Client: The target is nitrogen regulatory protein P-II from Cytophagaceae.

Target sequence: MVEISAVIRAGKFDEVRDALHAIGVEFFTFYDVKGVTFTKEQKGSYRGTTIYDASSISRRKIDIVVPEIDAAEVVDCIKKAATTGVAGDGKIFVKEVKTSVRISI

Starting minibinder: SKAIREYRAFARHIKKRIKEAKDMDELEFVISRLSAKLAGNPELSRMVASLRARAPKMSVKELKKELRKLNKYATPVTLKEIAANQ

The two are predicted to dock like this:
Amino acid sequence: MVEISAVIRAGKFDEVRDALHAIGVEFFTFYDVKGVTFTKEQKGSYRGTTIYDASSISRRKIDIVVPEIDAAEVVDCIKKAATTGVAGDGKIFVKEVKTSVRISI
Amino acid sequence: SKAIREYRAFARHIKKRIKEAKDMDELEFVISRLSAKLAGNPELSRMVASLRARAPKMSVKELKKELRKLNKYATPVTLKEIAANQ
């Protein structure tokens, strides 16, 4: 099993959720996050209040555990659903899961 | 047609995942893949739901056997349905 973690624009969550469900992803978790990145707005060219806050765009993180052999398809699904083509679309991480255990049946 | 080729590729993919699955969690994902793919056919959807309900009481070996049977049965049924809609 692998864990797929995706940091996406919050406004893309519903589209990503629906796309994942359509390919059979029935369980995942999510939460709101703030990210820090260097952007071109940090060049200090404008005294506006927003150019120092690289996290001004609302972001959401999704964590999904799937079989390793399905990971590429799930990653592609998220990427296609989350993309706007503009910088700041987010990033997807794939992490190995050593062990998973059900809390109950 | 494109839809026929895509379903055949899906069915081969499922066959491979059933063979390579190591535990119940991987096989439960195969069930969820089939559930999503076959949702448009009431008979096939009921078969997936019935197997899903029985799966917790099965071994990995037993569930693989049932999933292979389901995939083998569903393939020609789905291909006929696709062909009829063209």

Consultant: Every structure and outcome here is computed, and none rests on a binding measurement.

Client: Say we engineer Glu26 to Phe, Arg33 to Trp and Ala36 to Leu into the binder. Gain, loss, or no real change in binding?

Consultant: A predicted loss, with no reliable bound structure. In the parent sequence, Arg33 on helix 2 forms salt bridges with target Asp70 and Glu73 and hydrogen-bonds to the target's Ile23 backbone. Trp cannot supply that charge, though the other substitutions may also contribute.

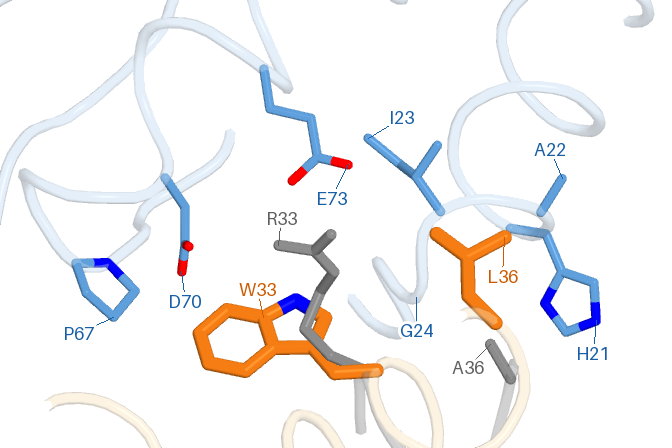
Binder Arg33 to Trp and Ala36 to Leu, with old side chains gray, new ones orange and target residues, including Ile23, Asp70 and Glu73, blue. Each close-up shows one of several predicted models, with close polar atoms joined by dashes; the text goes by what most predictions agree on, which may be fewer bonds.

Client: Could Arg17 to Trp weaken the interaction?

Consultant: Unlikely; predicted binding stays similar. On helix 1, Trp gives up arginine's salt bridge to target Asp70 and hydrogen bond to the Ile69 backbone, but lies against Pro67, Ile69 and Asp70. Binder His13 and Lys16 also reach target Ile69, perhaps offsetting the losses. The parent sequence stays.

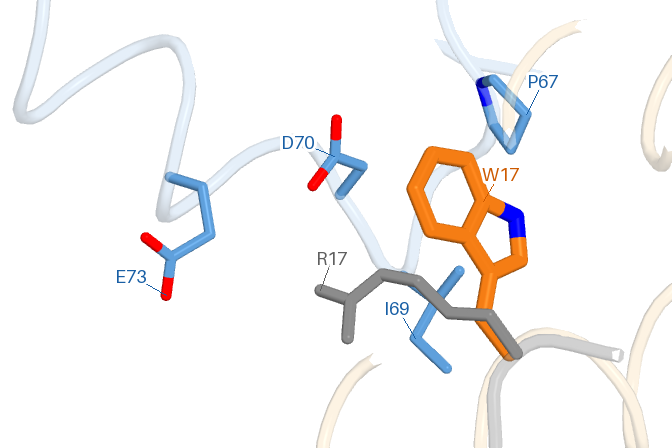
Arg17 to Trp beside target Pro67, Ile69 and Asp70.

Client: Would Ser32 to Tyr be considered affinity-maturing?

Consultant: No, it erodes predicted affinity and leaves the docking uncertain. Ser32, on helix 2, hydrogen-bonds to the backbone of target Gly24 and touches target Glu26. A large ring may fit poorly so near that loop.

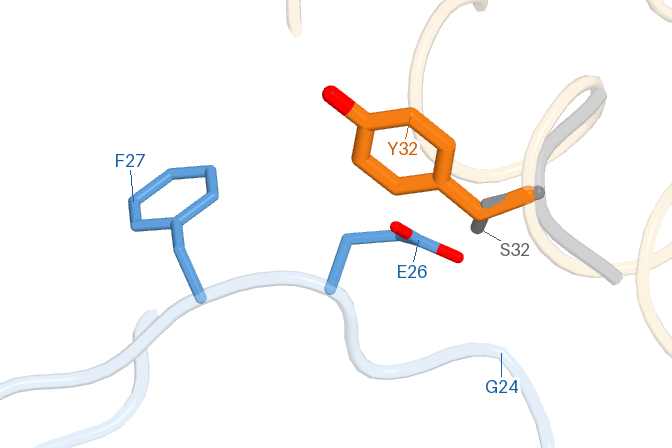
Ser32 to Tyr near target Gly24 and Glu26.

Client: What consequence do Ser32 to His, Arg33 to His and Ala36 to Ile have?

Consultant: Predicted binding becomes weaker, and no dependable complex emerges. Histidine is shorter than arginine and mostly neutral, so it probably serves the target's acidic patch poorly. The serine is replaced too, so the blame cannot be divided.

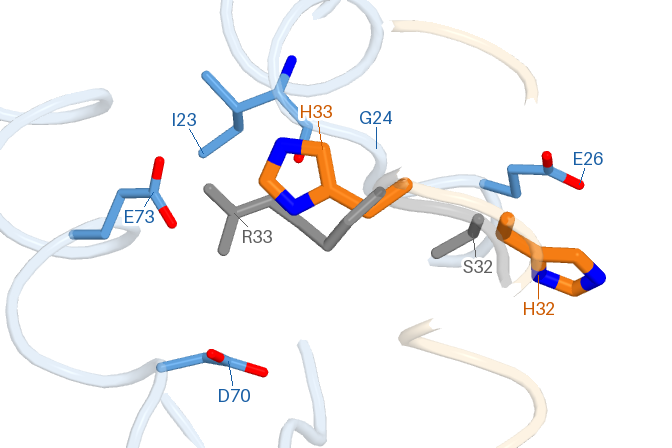
Arg33 to His and Ser32 to His near target Gly24, Asp70 and Glu73.

Client: Say we introduce His13 to Phe, Glu26 to Ile and Arg33 to Gln. Gain, loss, or no change?

Consultant: A predicted loss, without a trustworthy binding arrangement. Binder His13 only grazes target Glu73, and binder Glu26 rests against target Pro67. Gln33 could donate hydrogen bonds but cannot form salt bridges, which is a plausible cause among the three.

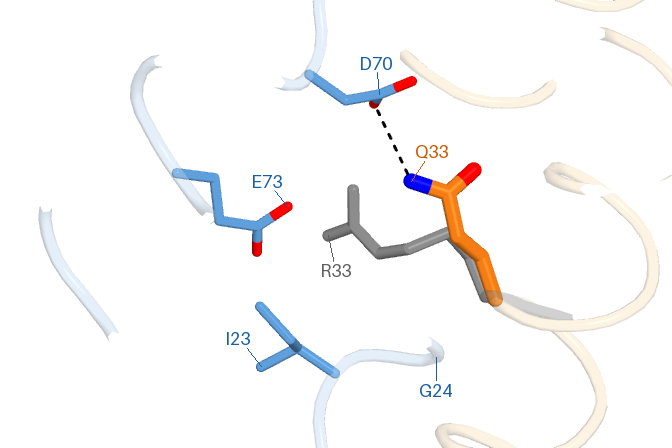
Arg33 to Gln near target Ile23, Asp70 and Glu73.

Client: Could Ser32 to Gln, Arg33 to Leu and Arg52 to His weaken the interaction?

Consultant: Yes, the prediction is weaker binding, with the binder's placement in doubt. Besides altering both polar contacts on helix 2, this mutant removes Arg52, which reaches from helix 3 to pair with target Glu26. Losing positive charge opposite an acidic surface probably hurts.

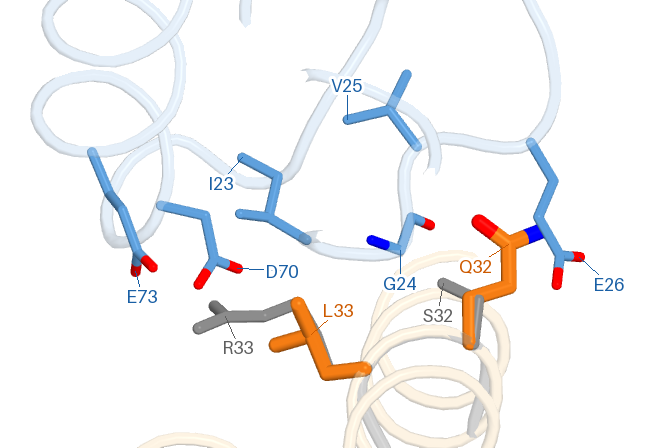
Arg33 to Leu and Ser32 to Gln, laid onto the earlier design's pose, near target Gly24, Glu26 and Asp70.

Client: Would Ser32 to Gly mature affinity?

Consultant: No, predicted affinity falls, and the binder finds no convincing position. Glycine lacks the hydroxyl that can bond to target Gly24, and it tends to loosen helices. Smallness alone appears insufficient here.

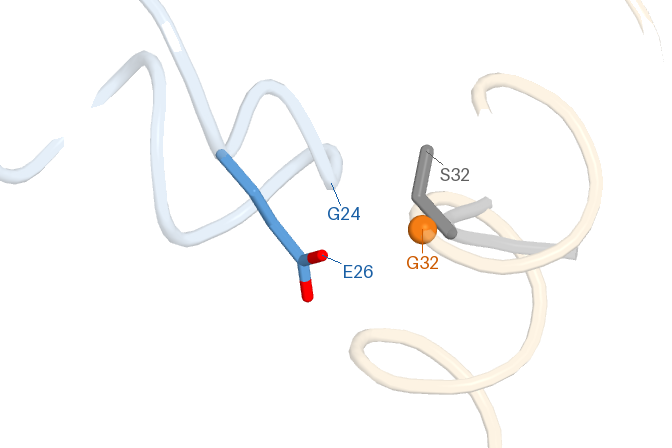
Ser32 to Gly beside target Gly24 and Glu26.

Client: What follows from Glu20 to Phe, Glu28 to Tyr and Arg52 to Tyr?

Consultant: Binding is predicted to weaken, and the bound structure is unreliable. Binder Glu20 merely brushes target Ile69, but Glu28 pairs with target Arg102 and Arg52 with target Glu26. Neutral rings cannot reproduce those salt bridges, although no single substitution is isolated.

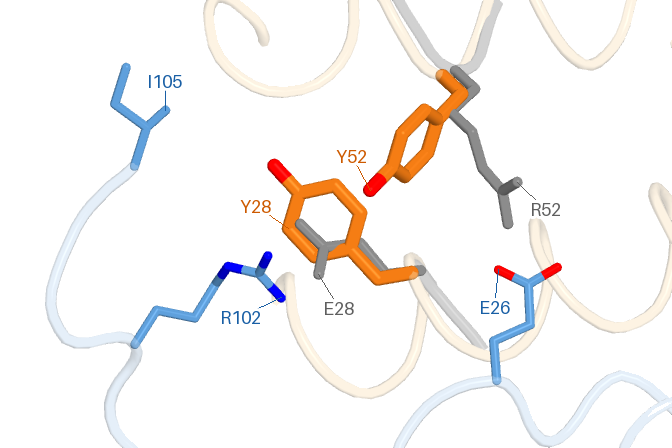
Glu28 to Tyr and Arg52 to Tyr with target Glu26 and Arg102.

Client: Say we combine Arg17 to His, Glu20 to Gln and Arg52 to Tyr. Gain, loss, or no change?

Consultant: A predicted gain, and this mutant becomes the parent sequence. His17 nestles against target Pro67 and Ile69 and hydrogen-bonds to Asp70, while binder His13 and Lys16 meet target Ile69. Gln20 hardly makes contact, but removes a negative charge near an acidic region. Tyr52 has no lasting contact, and binder Ser32 loses its bond to target Gly24. The benefit may come from helix 1, but the substitutions arrive together.

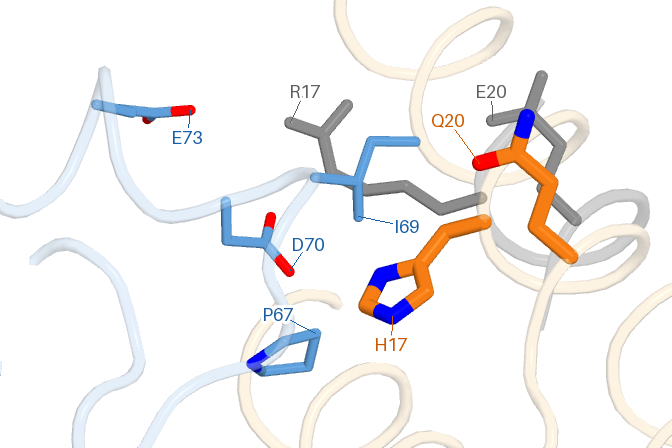
Arg17 to His and Glu20 to Gln near target Pro67, Ile69 and Asp70.

Client: Could reverting Tyr52 to Arg weaken the interaction?

Consultant: Unlikely; it should strengthen predicted binding greatly. The salt bridge to target Glu26 returns, and binder Ser32 again bonds to target Gly24 and touches target Glu26. The previous gain evidently came despite the tyrosine. The parent sequence now carries His17, Gln20 and Arg52.

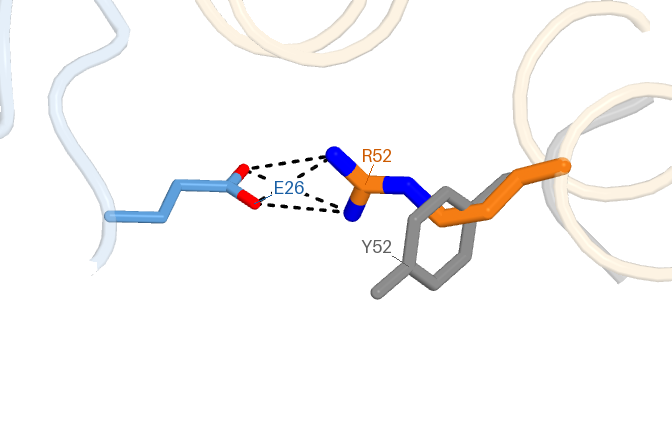
Tyr52 to Arg opposite target Glu26.

Client: Would His17 to Thr, Asp25 to Thr and Ser32 to Arg be affinity-maturing?

Consultant: No, predicted affinity drops sharply. Thr17 keeps only the contact with target Ile69, and Thr25 loses aspartate's hydrogen bond to target Ser100. Arg32 lies against target Gly24 and Glu26, without serine's backbone bond or a new salt bridge. Any of these could contribute.

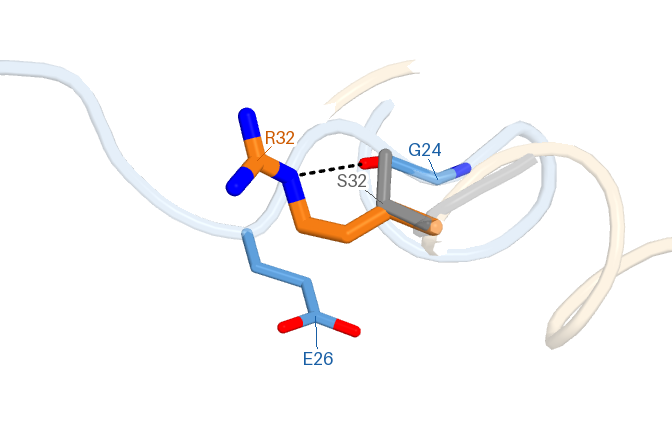
Ser32 to Arg beside target Gly24 and Glu26.

Client: What consequence does Arg33 to Ser have on its own?

Consultant: Predicted binding becomes much weaker, with no credible docking. Serine is uncharged and probably too short to span target Ile23, Asp70 and Glu73. This isolates the arginine's importance and could help explain the earlier mutants lacking it.

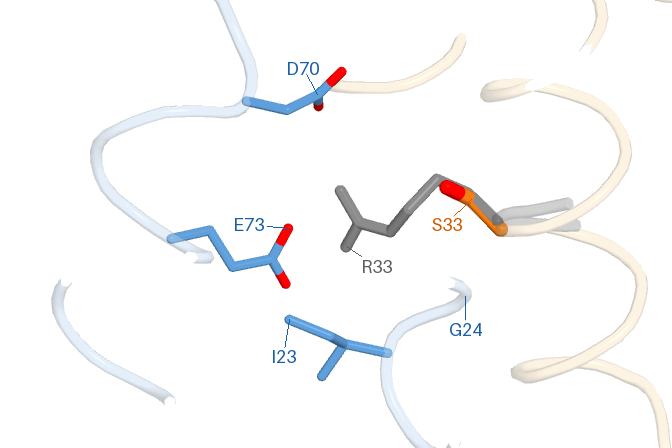
Arg33 to Ser near target Ile23, Asp70 and Glu73.

Client: Say we put Ser32 to Tyr into this parent sequence. Gain, loss, or no change?

Consultant: A predicted loss. This time the complex is modelled, with the ring against target Gly24 and Glu26, but the backbone hydrogen bond is gone. Added bulk apparently cannot replace a well-placed hydroxyl.

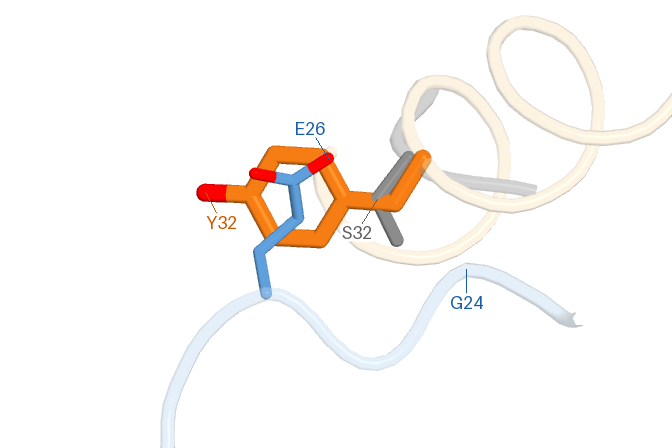
Ser32 to Tyr with target Gly24 and Glu26.

Client: Could Arg33 to Lys weaken the interaction?

Consultant: Yes, it likely weakens it in the model. Lysine keeps the salt bridges to target Asp70 and Glu73 but loses the bond to the Ile23 backbone. Arginine's broad guanidinium group can serve several acceptors at once, which suggests that shape matters alongside charge.

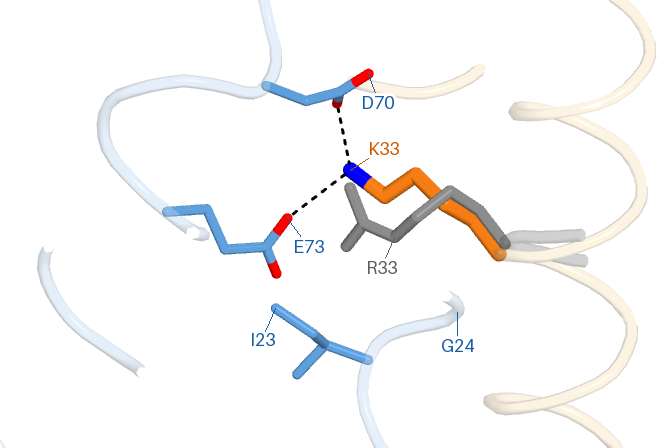
Arg33 to Lys near target Ile23, Asp70 and Glu73.

Client: Would His17 to Ala be considered affinity-maturing?

Consultant: Yes, predicted affinity rises greatly, and Ala17 joins the parent sequence. Alanine gives up the contacts with target Pro67 and Asp70 and only skims Ile69, while binder Glu26 gains a contact with target Met1. The contacts do not explain so large a gain; alanine's preference for helices or reduced crowding might.

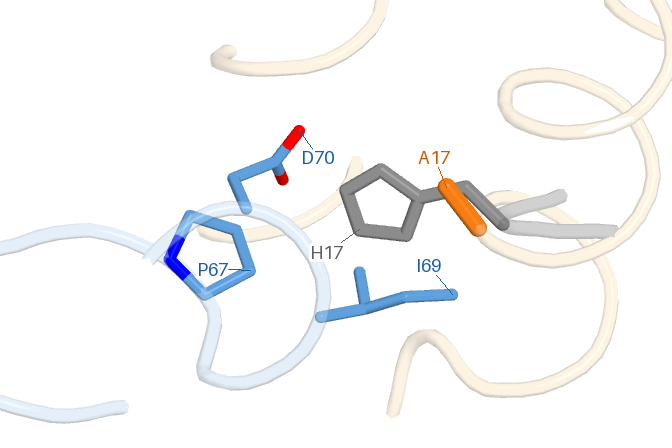
His17 to Ala near target Pro67, Ile69 and Asp70.

Client: What consequence do Lys16 to Tyr, Ala17 to Gly and Arg52 to Tyr have?

Consultant: Predicted binding becomes far weaker. Positions 16 and 17 meet target Ile69 much as before, but the salt bridge to target Glu26 disappears, as do the hydrogen bonds from binder Asp25 and Ser32. That fits the earlier comparison at position 52, and glycine may also destabilize helix 1.

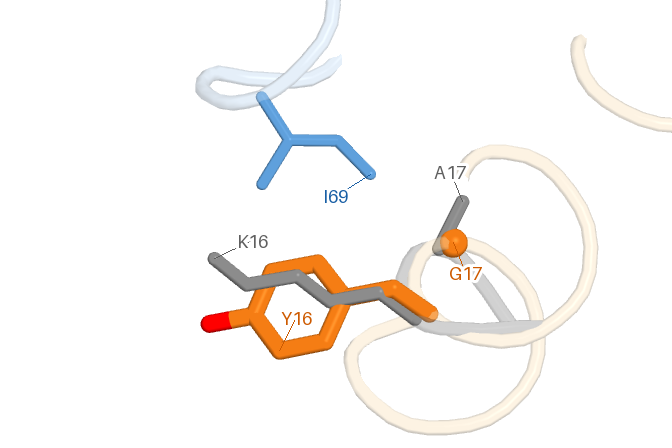
Lys16 to Tyr and Ala17 to Gly beside target Ile69.

Client: Say we engineer Asp25 to Met, Phe29 to Glu and Arg52 to Asn. Gain, loss, or no change?

Consultant: A large predicted loss, with no well-defined complex. In the parent sequence, Asp25 engages target Ser100 and Arg102, and Phe29 covers target Val25, Val66, Pro67 and Asp70. Glu29 would put a charge on a largely hydrophobic patch beside an aspartate. With Arg52 also gone, the causes cannot be separated.

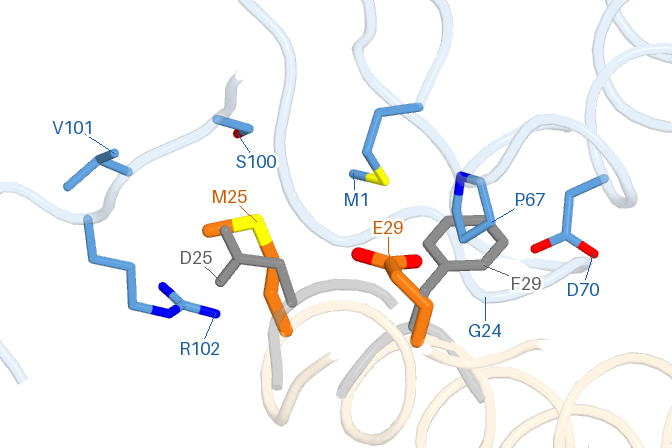
Phe29 to Glu and Asp25 to Met near target Pro67, Asp70, Ser100 and Arg102.

Client: Which design comes out best overall?

Consultant: The one differing from the start by Arg17 to Ala and Glu20 to Gln. Its predicted binding is far better, and its interface is modelled with confidence.

Final sequence: SKAIREYRAFARHIKKAIKQAKDMDELEFVISRLSAKLAGNPELSRMVASLRARAPKMSVKELKKELRKLNKYATPVTLKEIAANQ

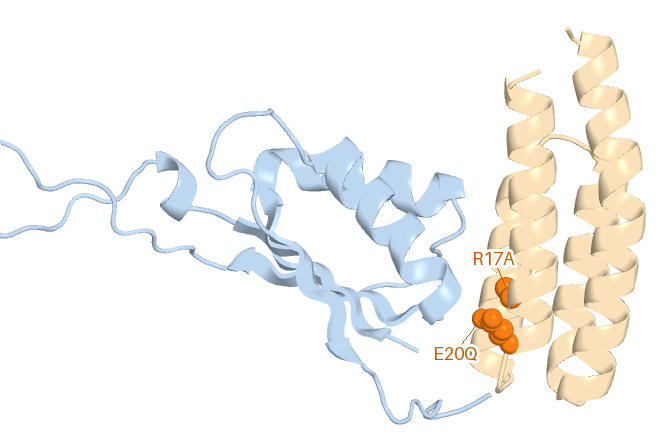
The final complex, with the target pale blue, the binder pale orange and side chains differing from the start as orange spheres.

Client: What does this target want from a binder?

Consultant: The predictions favor an interface centred on helix 2. The clearest preferences are for binder Arg33, bridging target Asp70, Glu73 and the Ile23 backbone; Ser32, bonding to the target's Gly24 backbone; and Arg52 on helix 3, pairing with target Glu26.

Binder Phe29 supplies an aromatic face for the target's Val25, Val66 and Pro67 patch, while acidic Asp25 and Glu28 meet target Arg102. These look worth keeping, though they change only in combination. On helix 1, alanine is favored at 17, with His13 and Lys16 contacting target Ile69. Gln20 is retained, but its own contribution is unknown.

The predictions argue against replacing Arg33, even with lysine, putting bulk or glycine at 32, or trading Arg52 for a neutral ring.